# Fitting a minibinder to a GNAT acetyltransferase

A loop phenylalanine is the lone aromatic residue in the site considered here, on a GNAT superfamily N-acetyltransferase from Microbacteriaceae. Every structure and outcome below comes from computation, and none has been measured in the laboratory.

Target sequence: MDAETGAMYAVFTNGRTPEQRAAIDDALSVDPAEITDTLLALEDGVAAGTASLRPFGDELEVKKVFVAVPFRGQGLSRRIMLELEGIARVRGVASLVLQTGPLQVPAIRLYESLGYVRIEPYGKYGVIEDTLCFRKVLD

Starting minibinder, 85 residues: NKKKVIIKELDNNFIIIRMVDEEEEKEEGKDEEVEDPDELKRIIKAVETFIKELKKQADDKDAFQMIEILEDLLEDLKKQLKKKQ

Modelled complex:
Amino acid sequence: MDAETGAMYAVFTNGRTPEQRAAIDDALSVDPAEITDTLLALEDGVAAGTASLRPFGDELEVKKVFVAVPFRGQGLSRRIMLELEGIARVRGVASLVLQTGPLQVPAIRLYESLGYVRIEPYGKYGVIEDTLCFRKVLD
Amino acid sequence: NKKKVIIKELDNNFIIIRMVDEEEEKEEGKDEEVEDPDELKRIIKAVETFIKELKKQADDKDAFQMIEILEDLLEDLKKQLKKKQ
Repeated sequence: MDAETGAMYAVFTNGRTPEQRAAIDDALSVDPAEITDTLLALEDGVAAGTASLRPFGDELEVKKVFVAVPFRGQGLSRRIMLELEGIARVRGVASLVLQTGPLQVPAIRLYESLGYVRIEPYGKYGVIEDTLCFRKVLD
Repeated sequence: NKKKVIIKELDNNFIIIRMVDEEEEKEEGKDEEVEDPDELKRIIKAVETFIKELKKQADDKDAFQMIEILEDLLEDLKKQLKKKQ
């Protein structure tokens, strides 16, 4: 790749080649067919947040935790995570895993407060520089 | 094997919607399925409304993937509603 093309490409791709971006997109992709549980949090009949679980070996991975803007700042993300732990316990699963970005400071603090500990990137996440992965062993 | 939507409502307006393999359903024989078509309609509407909210963030890749998960779920919910009408 020549210098001018590479510089323009880096700006649009945050310093990554198309091949690197494709690998990251693949690592972050979620096939809906893999989802075993979806939680929908309602507030007075209005959907306020969601999260999903998919298998990862004999563990469950937490995916796509989201709280809609009007409902943020009320502890709903913590409540969602606790409900997911309850689901995992009922299924007899020993642990939960998850991945997040290094700039997701509120999420990181939440996971740590819930007893998640840092682990090495698992699955496909090793291709993502600076990704953070966590595990919580359930009793 | 066919997946089936099982919905469990929680005390604080949380709804757990899970999809199970047909073989697992044989052993459960449980009343966790939503029997009331009006309840299914309410849940479908809530999911549709949530998808609309997520689409307002169309340039967010996480929002796109969440929409895909929810649209797949929505299709299953609608199939379940058809079976009860």

Each trial mutates the parent sequence, the best design so far. Mutated residues always belong to the binder, and the residues they touch belong to the target.

## Trial 1: positions 13 and 50

Tyrosine goes in place of Asn13, a loop residue backbone-bonded to Leu42, and glycine in place of Phe50, which lies across Ala47 through Thr50 and Phe66. With these mutations, binding is likely to be poorer. Tyr13 keeps the backbone bond and reaches Glu43 and Arg79, but Gly50 only grazes Ala47. Losing the ring's broad coverage is the probable cost.

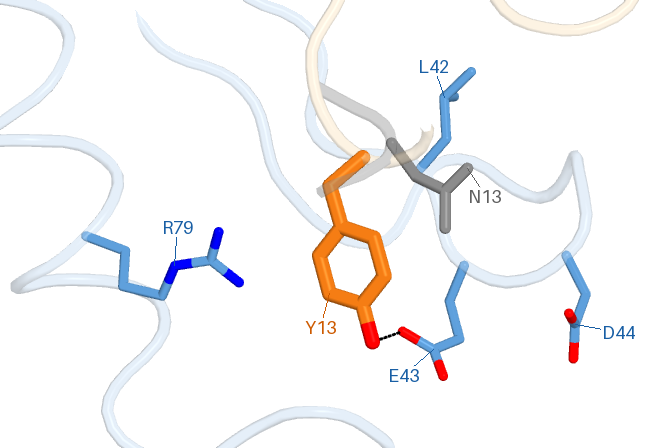
Tyrosine in place of Asn13 near target Leu42, Glu43 and Arg79, with the old side chain gray, the new one orange and target residues blue. Throughout, dashed lines are the polar contacts of just the one model drawn; the text counts only contacts that most of the models share.

## Trial 2: positions 69 and 73

In the third helix, leucine stands in place of Ile69, which touches Val30 and Ile35, and isoleucine in place of Leu73, which rests on Thr38. Binding is predicted to stay flat. Leu69 trades Val30 for Pro32, while Ile73 draws back from Thr38. These positions seem to tolerate a change in branching.

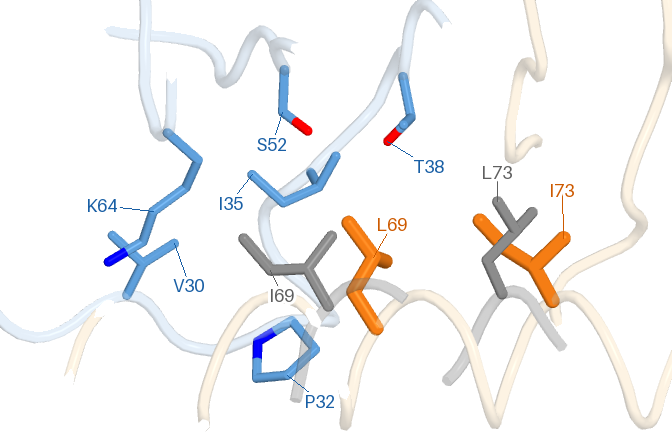
Leucine in place of Ile69 and isoleucine in place of Leu73, with target Val30, Pro32, Ile35 and Thr38.

## Trial 3: positions 14 and 57

Tyrosine goes in place of Phe14, a strand residue nestled among Leu39, Ala41, Leu76, Arg79, Ile80 and Glu83. Valine replaces Gln57, a loop residue brushing Phe66 and Val69. Predicted binding stays level. Val57 loses touch, and Tyr14 retains Ala41, Leu76 and Arg79 while backbone-bonding to Leu42. Another aromatic ring apparently serves this pocket adequately.

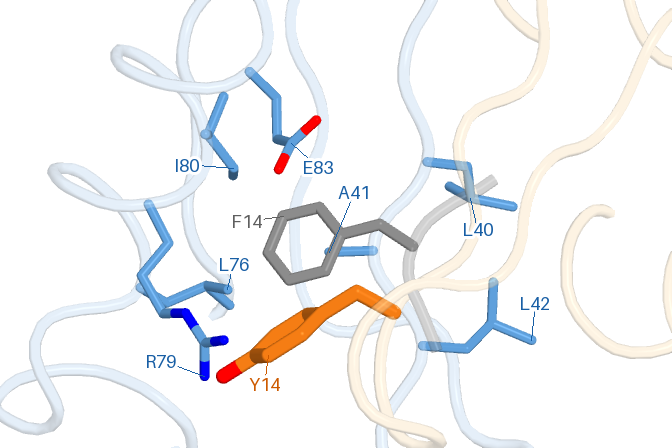
Tyrosine in place of Phe14, with target Ala41, Leu42, Leu76 and Arg79.

## Trial 4: positions 10, 17 and 50

Methionine goes in place of both Leu10, which skims Glu83, and Ile17, backbone-bonded to Thr38. Aspartate replaces Phe50 on the patch around Gly49. Compared with the parent sequence, this binder shows a large loss of predicted affinity. Met10 makes no lasting contact, Met17 leans on Leu40, and Asp50 keeps only Ala47. A short, charged group on a largely nonpolar patch is the likeliest cause, though it is not tested alone.

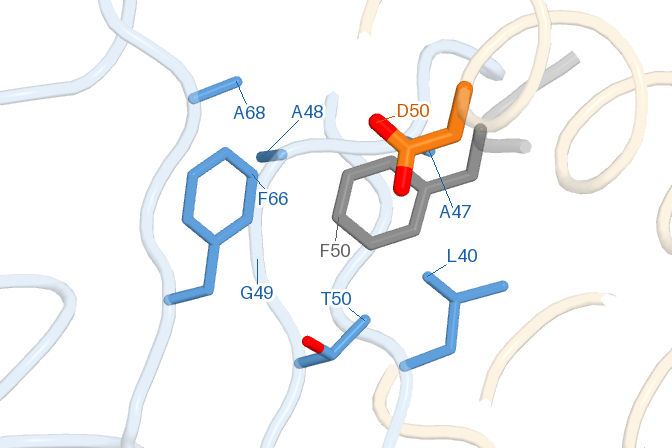
Aspartate in place of Phe50, with target Ala47, Ala48, Gly49, Thr50 and Phe66.

## Trial 5: positions 46 and 65

Leucine goes in place of Ala46, a second-helix residue that hardly reaches Leu42, Gly45 and Ala47. Glutamate replaces Gln65, which hydrogen-bonds to Lys64 and the Leu28 backbone. The model expects improved binding, and this becomes the parent sequence. Leu46 settles against Leu40 and Leu42, and Glu65 forms a salt bridge with Lys64. Either the added hydrophobic contact or the charge pairing could be responsible.

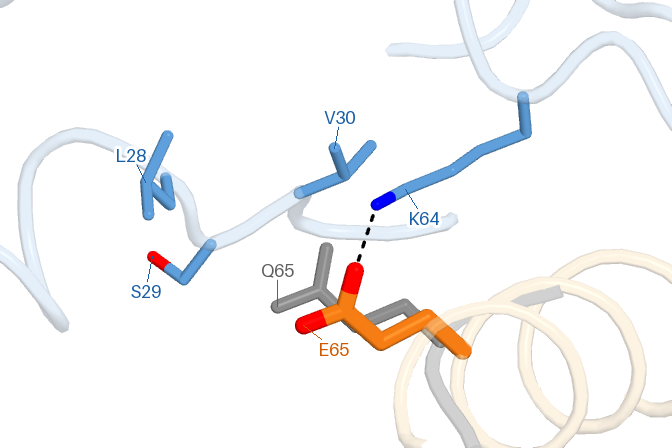
Glutamate in place of Gln65, with target Leu28, Ser29 and Lys64.

## Trial 6: positions 4, 66 and 70

Phenylalanine goes in place of Lys4, away from the target, and valine in place of Met66, which touches Thr50 and Lys64. Tyrosine replaces Leu70, which grazes Thr38 and Leu40. Binding is likely to be comparable. Val66 meets Thr50 and Phe66, while Tyr70 presses on Thr38 and Leu40 and hydrogen-bonds to Thr50. Contacts lost along the binder's second strand may offset these gains.

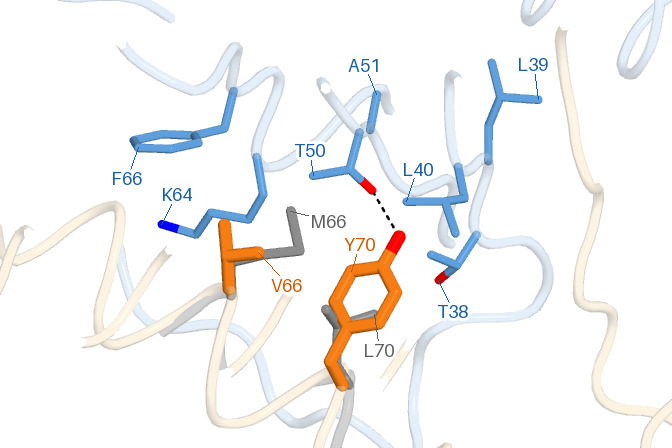
Valine in place of Met66 and tyrosine in place of Leu70, with target Thr38, Leu40, Thr50 and Phe66.

## Trial 7: positions 14 and 17

Glutamate goes in place of Phe14, the pocket ring, and valine in place of Ile17, which touches Thr38 and Leu40. Binding is predicted to go down sharply. Val17 keeps its backbone bond to Thr38. Glu14 forms a salt bridge with Arg79, but sits near the like-charged Glu83 and abandons Leu39, Leu76 and Ile80. The bridge probably cannot repay the lost hydrophobic burial.

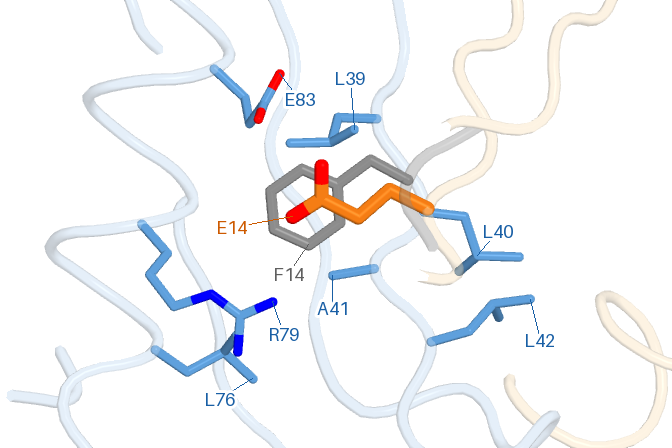
Glutamate in place of Phe14, with target Leu39, Ala41, Arg79 and Glu83.

## Trial 8: positions 17 and 54

Alanine goes in place of Ile17, beside Thr38 and Leu40, and lysine in place of Leu54, a helix residue resting on Phe66. Modelled binding holds level. Ala17 gives up Leu40 but still bonds to Thr38, and Lys54 still lies against Phe66. Position 17 seems to contribute mainly through its backbone, which points to Glu14 as the trouble in trial 7.

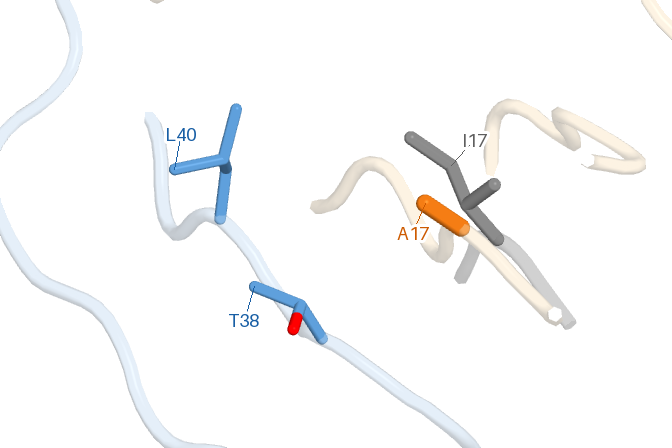
Alanine in place of Ile17, with target Thr38 and Leu40.

## Trial 9: positions 14 and 18

Aspartate goes in place of Phe14 in the pocket, and proline in place of Arg18, which lies against Asp37 and Arg91. Against the parent sequence, predicted affinity falls steeply. Neither new residue holds a contact, and the binder shifts: its first strand pairs with Thr36 and Thr38, while backbone bonds to Leu40 and Leu42 disappear. Both mutations plausibly contribute, since aspartate suits a greasy pocket poorly and proline disrupts strands.

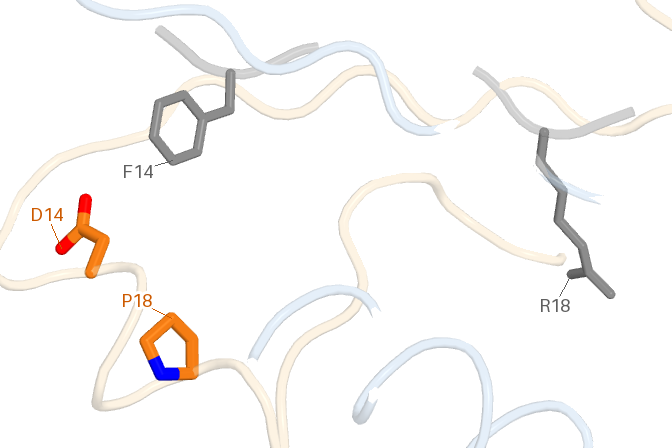
Aspartate in place of Phe14 and proline in place of Arg18, with the old binder overlaid on the new pose and no target residue near enough to draw.

## Trial 10: positions 14 and 54

Isoleucine goes in place of the pocket's Phe14, and lysine in place of Leu54, next to Phe66. The model expects diminished binding. Lys54 keeps its contact and was tolerated in trial 8, so suspicion falls on Ile14. It touches Leu39 and Ala41 but misses the helix bearing Arg79, Ile80 and Glu83. Hydrophobicity without reach appears insufficient.

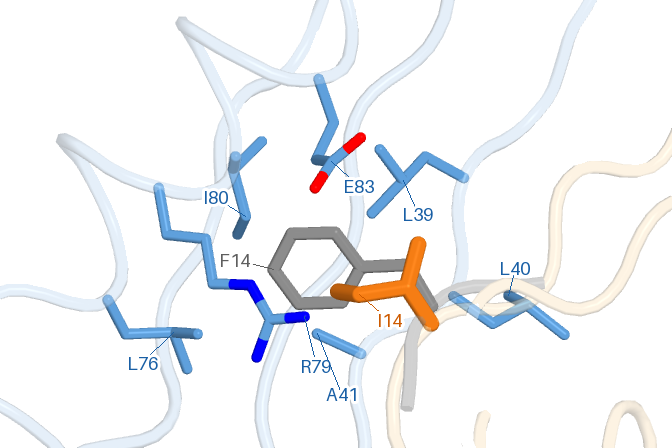
Isoleucine in place of Phe14, with target Leu39, Ala41, Arg79, Ile80 and Glu83.

## Trial 11: positions 28 and 54

Serine goes in place of Glu28, which lies outside the interface, and methionine in place of Leu54, on Phe66. Binding is likely to be similar. Ser28 stays clear of the target and Met54 keeps the contact. Leucine, lysine and methionine all offer aliphatic carbons, which may be all that this ring needs.

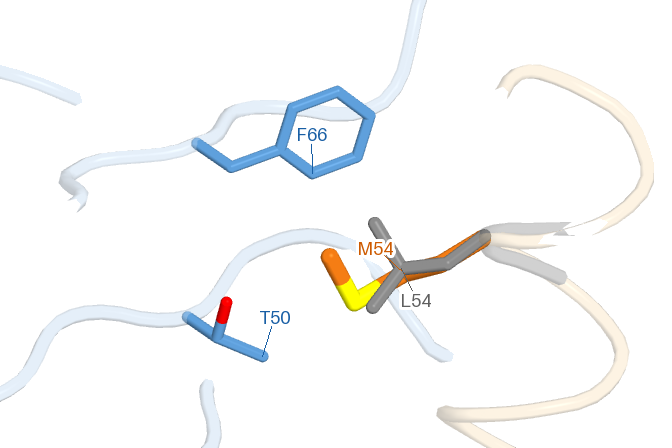
Methionine in place of Leu54, with target Thr50 and Phe66.

## Trial 12: positions 16, 22 and 66

Tyrosine goes in place of Ile16, a strand residue touching Leu39 and Ile87. Serine replaces the noncontacting Glu22, and valine replaces Met66, beside Thr50 and Lys64. Binding is predicted to go up, and all three mutations enter the parent sequence.

Tyr16 keeps Ile87 and hydrogen-bonds to Asp37, Val66 meets Phe66, and Ser22 remains free. The binder's Asp60 also gains a salt bridge with Arg72. Since Val66 brought no net gain in trial 6, Tyr16, with its nonpolar ring and polar tip, is the likeliest contributor, but it is not isolated.

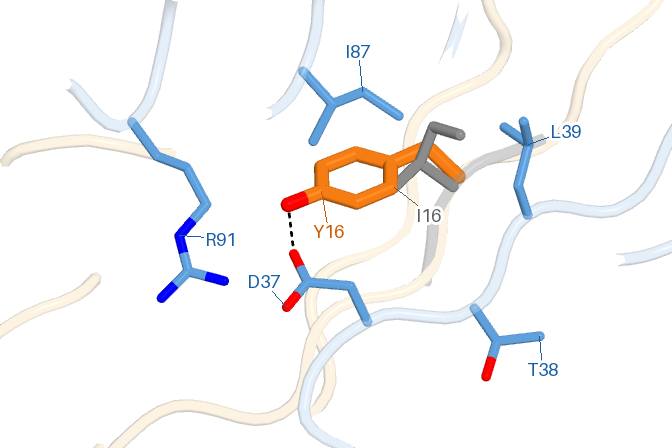
Tyrosine in place of Ile16, with target Asp37, Leu39 and Ile87.

## Trial 13: positions 25, 57 and 65

Glycine goes in place of the noncontacting Glu25, glutamate in place of Gln57, which touches Val69, and aspartate in place of Glu65, the partner of Lys64. Computed binding stays level. Asp65 preserves the salt bridge, and Glu57 adds one to Arg72 plus a hydrogen bond to the Val69 backbone. These new bonds may do little more than replace bonds to water.

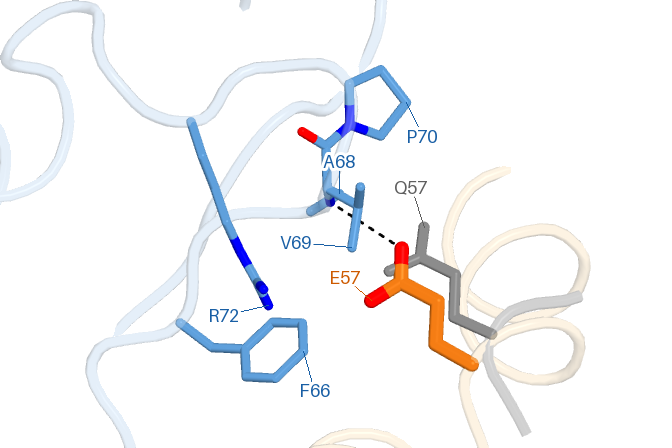
Glutamate in place of Gln57, with target Val69 and Arg72.

## Trial 14: positions 10 and 60

Isoleucine goes in place of Leu10, against Glu83, and asparagine in place of Asp60, which touches Phe66 and pairs with Arg72. Predicted affinity is essentially that of the parent sequence. Ile10 keeps its contact, while Asn60 only brushes its neighbors. The Arg72 salt bridge therefore looks dispensable.

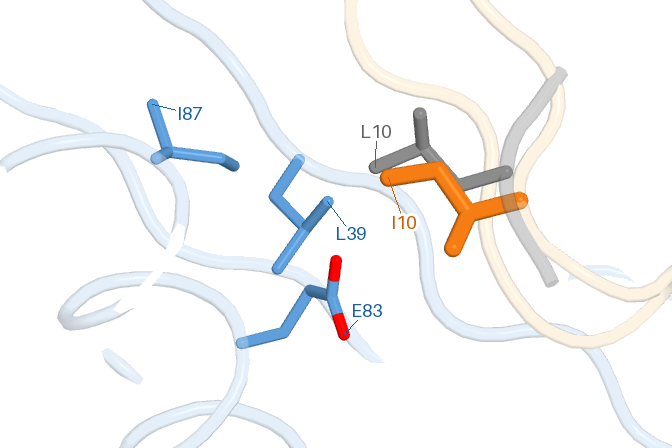
Isoleucine in place of Leu10, with target Leu39, Glu83 and Ile87.

## Trial 15: positions 1 and 9

Methionine goes in place of Asn1 and leucine in place of Glu9, neither of which contacts the target. The model expects unaltered binding. Both new side chains also remain outside the interface, and the binder's Asp60 parts from Arg72 at no apparent cost.

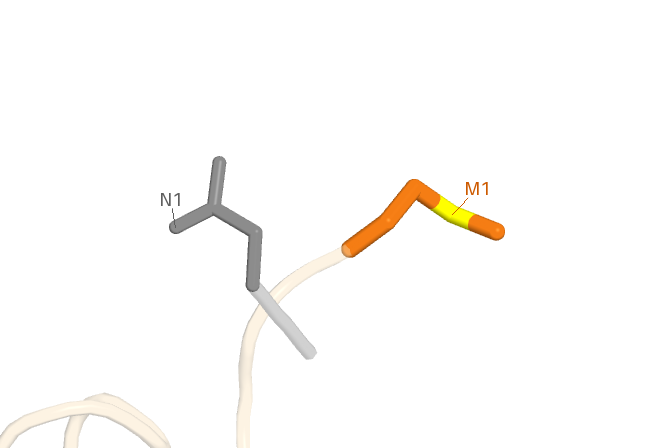
Methionine in place of Asn1, with the old binder overlaid on the new pose and no target residue near enough to draw.

## Trial 16: positions 13 and 18

Glycine goes in place of Asn13, on Leu42, and leucine in place of Arg18, which lies against the like-charged Arg91. Binding is likely to be comparable. Gly13 keeps the backbone bond to Leu42, suggesting that no side chain is needed there. Leu18 removes the charge repulsion but scarcely touches the target, so the effects may cancel.

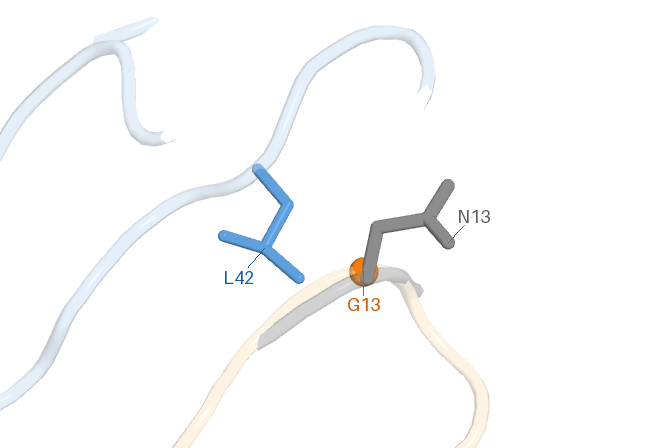
Glycine in place of Asn13, with target Leu42.

## Trial 17: positions 13, 14 and 17

Tryptophan goes in place of the pocket's Phe14. Methionine replaces Asn13 and alanine replaces Ile17, which are backbone-bonded to Leu42 and Thr38 respectively. Binding is predicted to stay flat. Both backbone bonds persist, and Trp14 covers the same residues as phenylalanine while hydrogen-bonding to Glu83. The pocket seems to accept a larger ring without rewarding it.

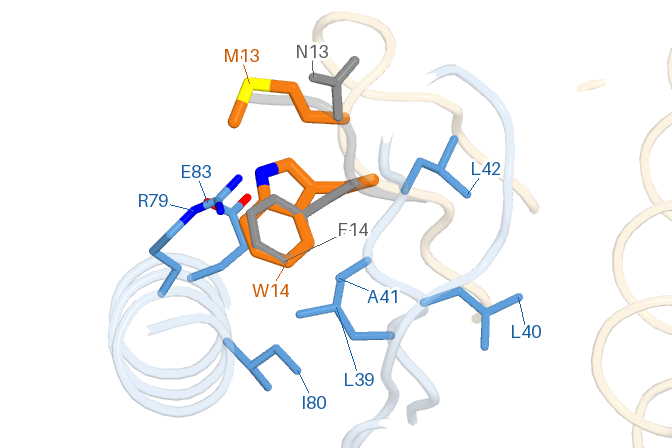
Tryptophan in place of Phe14 and methionine in place of Asn13, with target Leu39, Leu42, Arg79 and Glu83.

## The resulting design

The best design comes from trial 12 and carries Tyr16, Ser22, Leu46, Glu65 and Val66. It is predicted to bind far better than the starting minibinder, with a confidently modelled interface.

Final sequence: NKKKVIIKELDNNFIYIRMVDSEEEKEEGKDEEVEDPDELKRIIKLVETFIKELKKQADDKDAFEVIEILEDLLEDLKKQLKKKQ

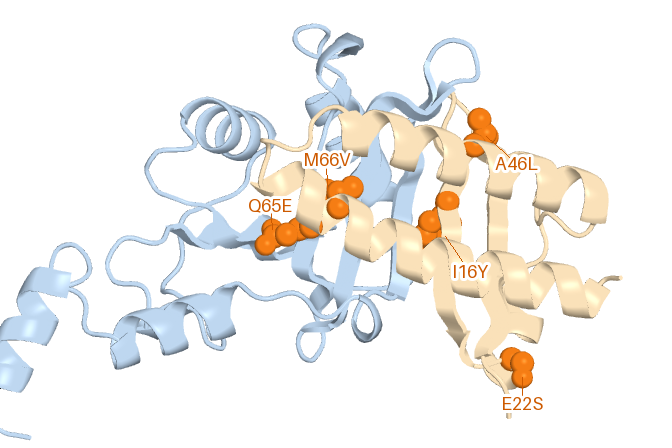
The whole final complex, with the target pale blue, the binder pale orange and side chains that differ from the start shown as orange spheres.

## What this target wants

The predictions favor a binder whose residues 13 to 19 pair, backbone to backbone, with target Leu42, Leu40, Thr38 and Thr36. Two side chains appear to anchor it. Binder position 14 needs an aromatic ring spanning the pocket between target Leu39 and Ile80, and position 50 is best left as phenylalanine over target Ala47 through Thr50.

Around these anchors, the favored design has binder Tyr16 between target Asp37 and Ile87, Leu46 against target Leu42, an acidic residue at 65 facing target Lys64, and aliphatic carbons from 54 and 66 against target Phe66. The side chains at binder positions 13, 17 and 57 can vary.

The predictions argue against small or acidic residues at either anchor, and probably against proline in the pairing strand. Extra salt bridges to target Arg72 and mutations away from the interface offer little expected gain.